# Mutating a nanobody against Daphnia dual specificity protein phosphatase 23

The starting design was a 121-residue nanobody (VHH) set against a largely helical surface of dual specificity protein phosphatase 23 from Daphnia.

Target sequence: MDSSTPRNFSWLEDGKIAALAFPEKREDLEFLANQGIRYLVTLTKELKPRVEEVPALIGINICVDDYCTFTLEQVQQFISICEKALEKKEGIAVHCRAGIGRTGTLLACYLVRFKQLKPEEAILHVRTARPHSIETVEQEKTVADYFKFLYLEQAC

Starting nanobody: QWQLVESGGGLVQAGGSLRLSCTASGFTVSENATGWYRQTAGNEREWVAWILKYGFTYYADSVKGRFTISRDNAKNTVYLQMNSLKPEDTAVYYCAALDLGFGSLKRKLYWGQGTPVTVSS

Here is the predicted structure of the unmutated complex.
Amino acid sequence: MDSSTPRNFSWLEDGKIAALAFPEKREDLEFLANQGIRYLVTLTKELKPRVEEVPALIGINICVDDYCTFTLEQVQQFISICEKALEKKEGIAVHCRAGIGRTGTLLACYLVRFKQLKPEEAILHVRTARPHSIETVEQEKTVADYFKFLYLEQAC
Amino acid sequence: QWQLVESGGGLVQAGGSLRLSCTASGFTVSENATGWYRQTAGNEREWVAWILKYGFTYYADSVKGRFTISRDNAKNTVYLQMNSLKPEDTAVYYCAALDLGFGSLKRKLYWGQGTPVTVSS
Repeated sequence: MDSSTPRNFSWLEDGKIAALAFPEKREDLEFLANQGIRYLVTLTKELKPRVEEVPALIGINICVDDYCTFTLEQVQQFISICEKALEKKEGIAVHCRAGIGRTGTLLACYLVRFKQLKPEEAILHVRTARPHSIETVEQEKTVADYFKFLYLEQAC
Repeated sequence: QWQLVESGGGLVQAGGSLRLSCTASGFTVSENATGWYRQTAGNEREWVAWILKYGFTYYADSVKGRFTISRDNAKNTVYLQMNSLKPEDTAVYYCAALDLGFGSLKRKLYWGQGTPVTVSS
């Protein structure tokens, strides 16, 4: 079995967006590149994968503490990266330490933005695809707040 | 250039019904969140209902169970069926469409000109 598959790796949407736990080895990063992933979004503060070792990948940091959540600006930064990747038909991967709490939160925001799901439906979808995702009430609130920003509030 | 044209507003007695229509041009209602806001004098526009890309509908609490949003993709038209109307539903009703363009914090709402609804007691 050539299972260099990174820990907790799966596609949320095939060829477009994937999630994983912390990619500890060069082989993990090479696997991502071989899957057509161009952008690797790192959510951990104190630990960074050596993305520069794999020139095909572009590393981006949106760092938050474990069990914490994202500001609206950070969610929008992530979504902007997703927009760029989709436009170029390139894949994006997002990871934190375990690939469930912080990672799951941004995956749900992706579904709100690109699949126009309501917050509870987006959260359910992520939890169904990646068990134990979205670990705190504050993380769930971030998904709800992003939906409210997109659909319920006036933009200036 | 996205355009939205509302019709169907008017005067109705409390407990009555009205159906608002919004015909879109420049975009398709099947691909973009399209819905309704309303505005009373001296207040901000208040969200009423959306119909989203995949047909999901979403309503403000104040209208749940009384208003129904739907669409006809062939006519590029969104409808708001308003039943059991109350005097507090009196407002100018605006069709709205949401353009979630690429880039930054930007979301852009496009508006129709509004259709007045008066609910008399």

All structures and binding effects described here were computed, not measured. Numbering is sequential along each chain and follows no antibody scheme.

Binder residues A33, W50, L52, L98 and L100 gathered around target Y151. The nanobody's CDR2 loop lay along target K115 to K118, while CDR3 reached target Q76, E83 and E87. Every mutation below was made in the binder and judged against the current lead, initially this design.

## F56Y and L98D

Binder F56 rested on target L117, and L98 on target Y151. When F56Y and L98D were introduced, predicted binding was greatly weakened, and no reliable pose emerged. Burying a charge against an aromatic ring could be costly, but L98D was not tested alone.

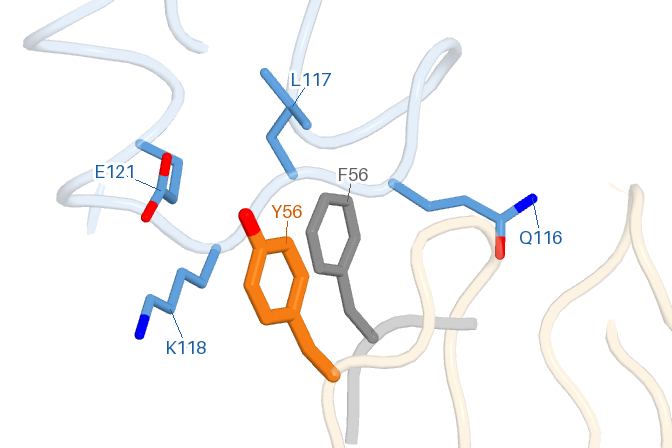
F56Y near target Q116, L117, K118 and E121, with the old side chain gray, the new one orange and target residues blue. Throughout, dashed lines are the polar contacts of just the one model drawn; the text follows the consensus of the predictions, so the two can differ.

## T57W and S104L

Binder T57 only grazed target K118, as S104 did target Q76. The pair T57W and S104L was predicted to be roughly neutral for binding and was not kept. W57 remained marginal, while L104 settled against target Q76, apparently adding little.

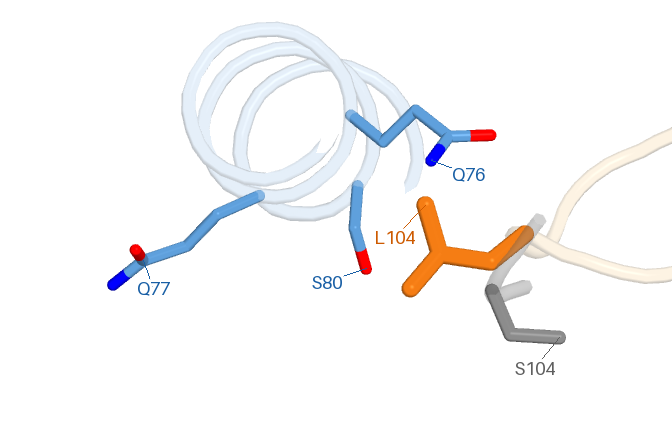
S104L beside target Q76, Q77 and S80.

## L52Y, L100R and R107M

Binder L52 touched target Q116, F147 and Y151, L100 met target R113 and Y151, and R107 hydrogen-bonded to the target backbone at F149, L150 and E153. Under L52Y, L100R and R107M, modelled binding was far worse, without a dependable pose. Methionine cannot reproduce those bonds, and R100 might repel target R113, though neither effect was isolated.

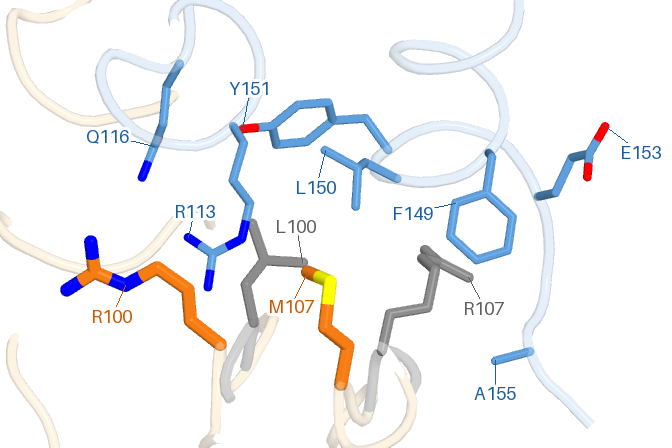
R107M and L100R, overlaid on the earlier pose, near target R113, F149, L150, Y151 and E153.

## K53N, T57S and S104P

Binder K53 lay against target Q116 and hydrogen-bonded to it through its own backbone, while T57 and S104 were peripheral. Together, K53N, T57S and S104P seemed to hurt predicted binding severely. The variant could not be placed with confidence, so the contacts offered no explanation, although proline may have distorted CDR3.

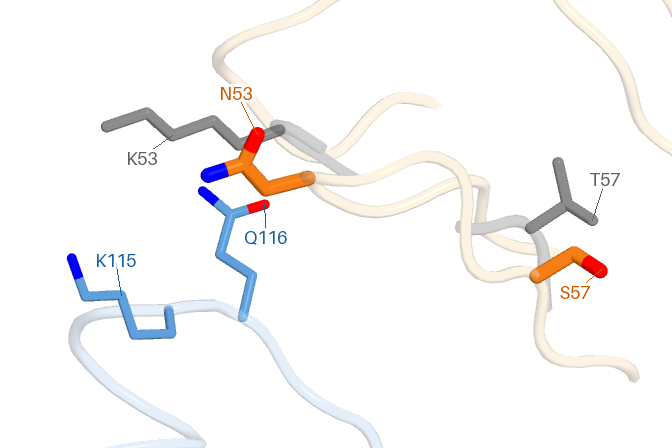
K53N and T57S with target K115 and Q116.

## L100Q and G103Y

The backbones of binder L100 and G103 hydrogen-bonded to target R113 and E83, respectively. For the L100Q and G103Y variant, the computed result was a large loss relative to the current lead, with no convincing pose. Losing a nonpolar side chain beside target Y151, or glycine's flexibility, may have contributed.

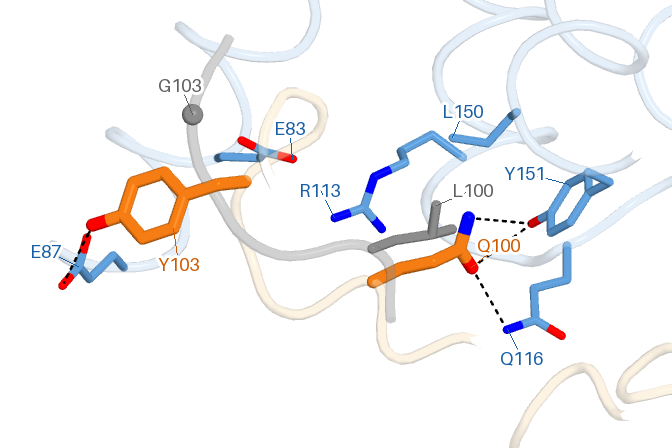
L100Q and G103Y near target E83, E87, R113 and Y151.

## A33P, F102L and S104G

Binder A33 touched target Y151, F102 leaned on target E83 and E87, and S104 skimmed target Q76. When A33P, F102L and S104G were introduced, predicted binding improved, and this variant became the current lead.

P33 reached target Q116 as well as Y151. L102 scarcely met target E83, but the G104 backbone hydrogen-bonded to that residue. Either closer packing in CDR1 or a more accommodating CDR3 could explain the gain.

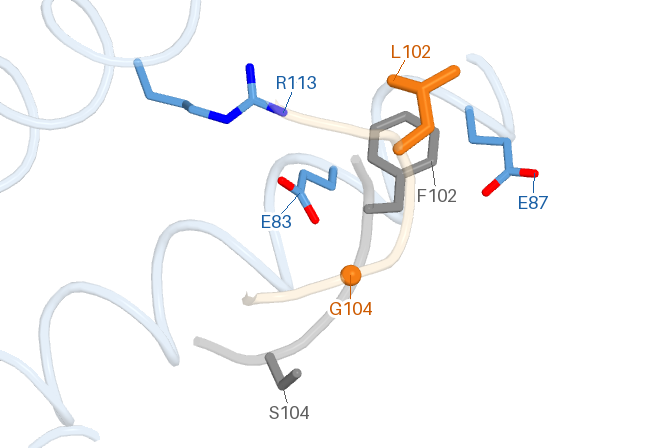
F102L and S104G near target E83, E87 and R113.

## L100I and G103F

Binder L100 and G103 still made their backbone hydrogen bonds to target R113 and E83. Applied to the current lead, L100I and G103F were predicted to be detrimental. I100 stayed against target R113 and Y151, and F103 met target E87, but both bonds disappeared. Side-chain packing apparently did not compensate.

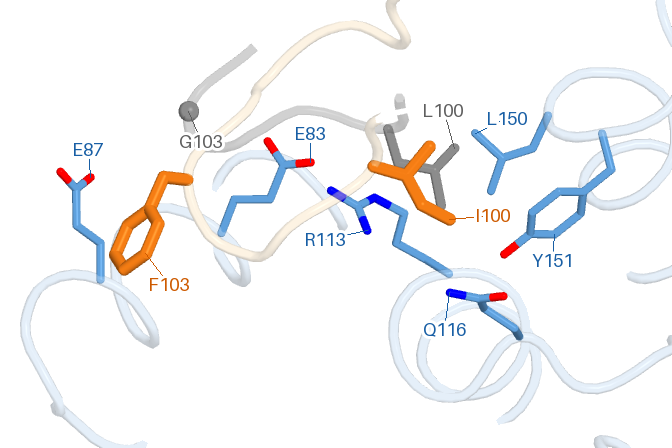
L100I and G103F near target E83, E87, R113 and Y151.

## P33H, L52Y and R107V

Binder P33 and L52 both contacted target Q116 and Y151, while R107 held the target backbone around L150. Under P33H, L52Y and R107V, computed binding was much worse, and the pose was unresolved. Larger rings may have crowded target Y151, and valine offers no side-chain hydrogen bonds. As before, L52Y accompanied the loss of R107, so their effects could not be separated.

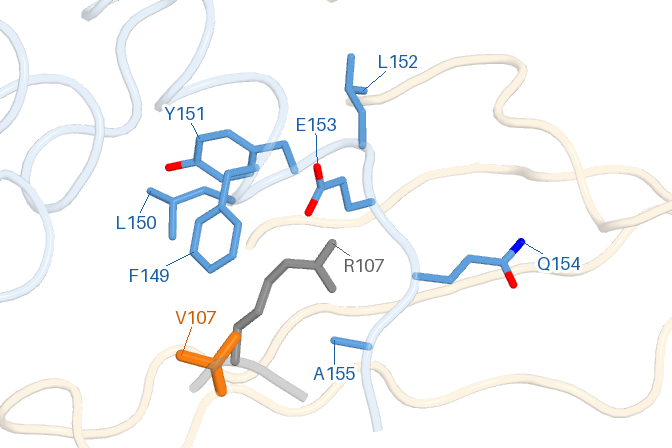
R107V, overlaid on the earlier pose, beside target F149 through A155.

## F56L, L100I and L109I

Binder F56 contacted target L117 and E121, L100 met target R113 and Y151, and L109 rested on target Q154. The combination of F56L, L100I and L109I seemed to hurt modelled binding.

L56 retained only target L117, and I109 merely brushed the target's tail. Binder W50 lost its packing against target Y151, and the backbones of I100 and G101 no longer bonded to target R113. Both L100I variants thus lost the bond from position 100, hinting that branching near the backbone fitted poorly there.

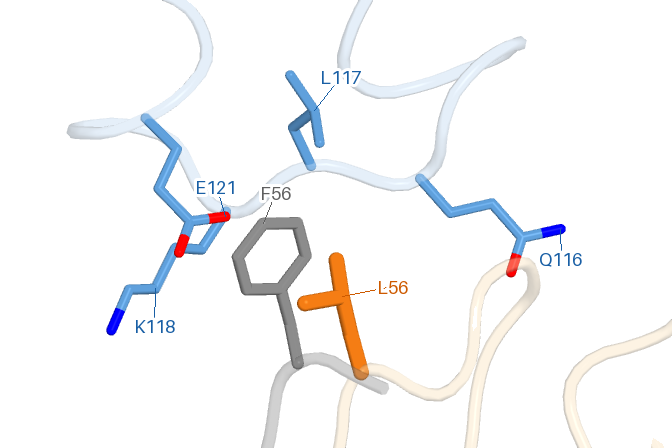
F56L near target Q116, L117, K118 and E121.

## G104N and L105R

Binder G104 bonded through its backbone to target E83, and L105 now lay on target S80. For G104N with L105R, the predicted result was a gain, making this variant the current lead.

N104 only grazed target E87, R105 had no lasting partner, and binder R107 lost its bond to target F149. However, binder L100 gained contact with target Q116 and L150, and L102 with target E83. The mutated residues' own contacts did not explain the gain, which may have come from a shift in the loop.

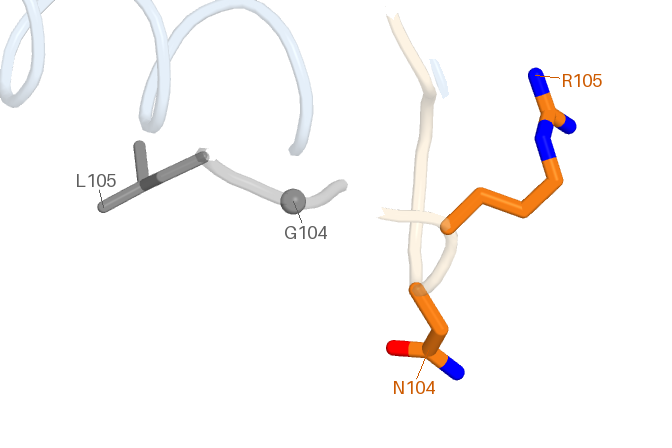
L105R and G104N, with the old binder overlaid on the new pose and no target residue near enough to draw.

## R105L and L109R

Binder R105 lacked a stable contact, while L109 touched target Q154. When R105L and L109R were introduced, predicted binding improved, and the variant was carried forward as the current lead.

The restored L105 lay against target Q76, and R109 hydrogen-bonded to the target backbone at Y151 and E153. Binder N104 gained packing with target I79 and a hydrogen bond to S80, although some contacts from binder positions 100 to 102 were lost. Arginine plausibly suited the exposed carbonyls where the target helix ended, but the restored leucine may also have helped.

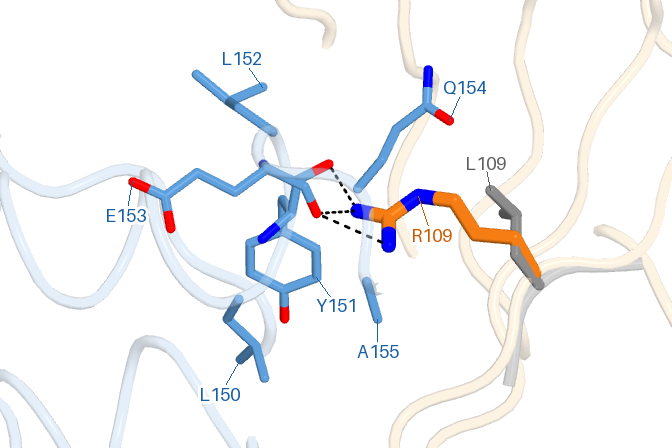
L109R beside target L150 through A155.

## L105N and R109K

Binder L105 touched target Q76, and R109 bonded to target Y151 and E153. Applied together, L105N and R109K were predicted to be detrimental to binding.

K109 kept the same backbone partners, N105 bonded to target Q76 and E83, and binder Y37 gained bonds to the target backbone. Meanwhile, binder N104 lost its packing with target I79 and its bonds to target S80 and Y146. Disturbing this neighbor may have cost more than the new bonds supplied.

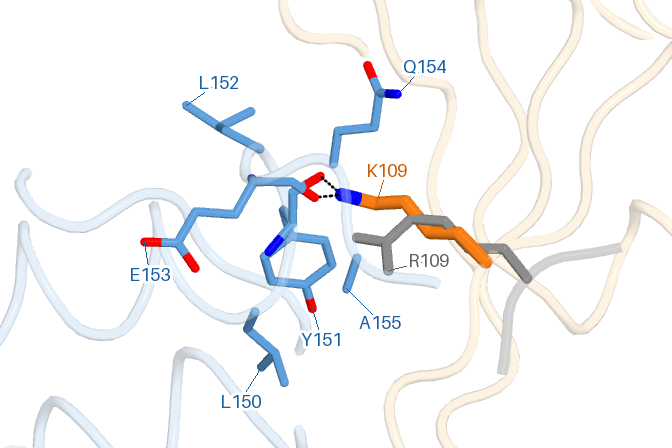
R109K beside target L150 through A155.

## Y54W, L98Y and L105I

Binder Y54, L98 and L105 rested on target K115, Y151 and Q76, respectively. Under Y54W, L98Y and L105I, modelled binding was far worse.

W54 and Y98 bonded to the target backbone at K115 and L150, but I105 found no steady partner. Binder L100 and N104 lost packing against target R113 and I79, and binder R107 came close to the likewise positive target R113. Repulsion and a displaced CDR3 may have outweighed the added bonds.

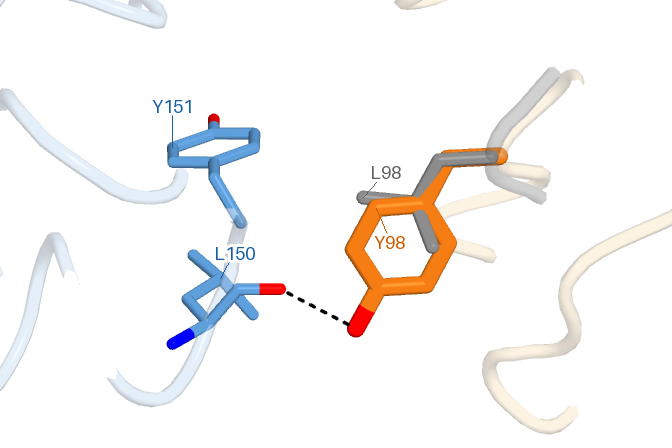
L98Y beside target L150 and Y151.

## K53Q, F56L and L98Y

Binder K53 engaged target Q116, F56 lay on target K118 and E121, and L98 touched target Y151. In the predictions, K53Q, F56L and L98Y seemed to hurt binding badly, leaving no trustworthy pose to interpret. Every variant that replaced L98 fared far worse, suggesting a need for leucine, although each carried other mutations.

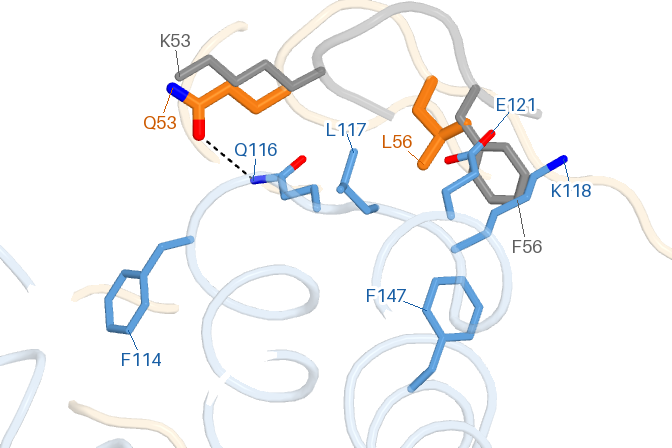
F56L and K53Q near target Q116, L117, K118, E121 and F147.

## F56W, N104Y and R107F

Binder F56 touched target K118 and E121, N104 bonded to target S80, E83 and Y146, and R107 held the target backbone around L150. For F56W, N104Y and R107F, the computed result was a large loss relative to the current lead. No reliable pose was found. Bulky rings probably could not reproduce the polar contacts of N104 and R107.

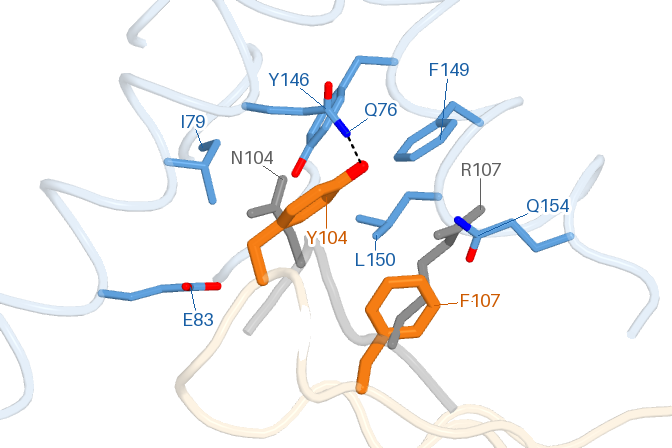
N104Y and R107F near target I79, E83, Y146, F149 and L150.

## The final design

The best design overall was the variant produced by R105L and L109R. It differed from the start by A33P, F102L, S104N and L109R. Its predicted binding was far better than the starting design's, with moderate confidence in the modelled interface.

Final nanobody: QWQLVESGGGLVQAGGSLRLSCTASGFTVSENPTGWYRQTAGNEREWVAWILKYGFTYYADSVKGRFTISRDNAKNTVYLQMNSLKPEDTAVYYCAALDLGLGNLKRKRYWGQGTPVTVSS

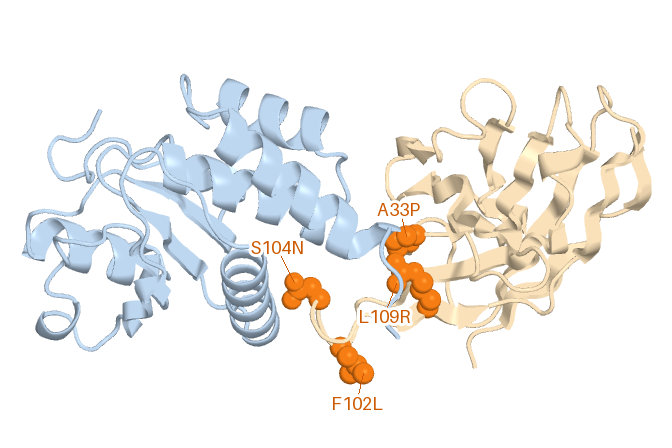
The final complex, with the target pale blue, the binder pale orange and side chains that differ from the start as orange spheres.

## What this target wants from a binder

The predictions favored a nonpolar cradle around target Y151 and L150, built from binder P33, W50, L52, L98 and L100. Alongside it, the backbone of binder K53 bonded to target Q116, and aromatic binder residues Y54, F56 and Y58 covered the adjoining surface.

They also favored arginines at binder positions 107 and 109, donating hydrogen bonds to the target backbone between F149 and E153. In the best design, a compact, polar asparagine at binder position 104 bridged target S80 and Y146, with leucine at 105 against target Q76.

The predictions disfavored variants that put charge or extra bulk into the cradle, replaced binder F56, K53 or R107, placed isoleucine at binder position 100, or exchanged binder G103 for an aromatic residue. Because mutations always came in groups, these preferences remained inferences. Added hydrogen bonds did not ensure better predicted binding when existing CDR3 contacts were lost.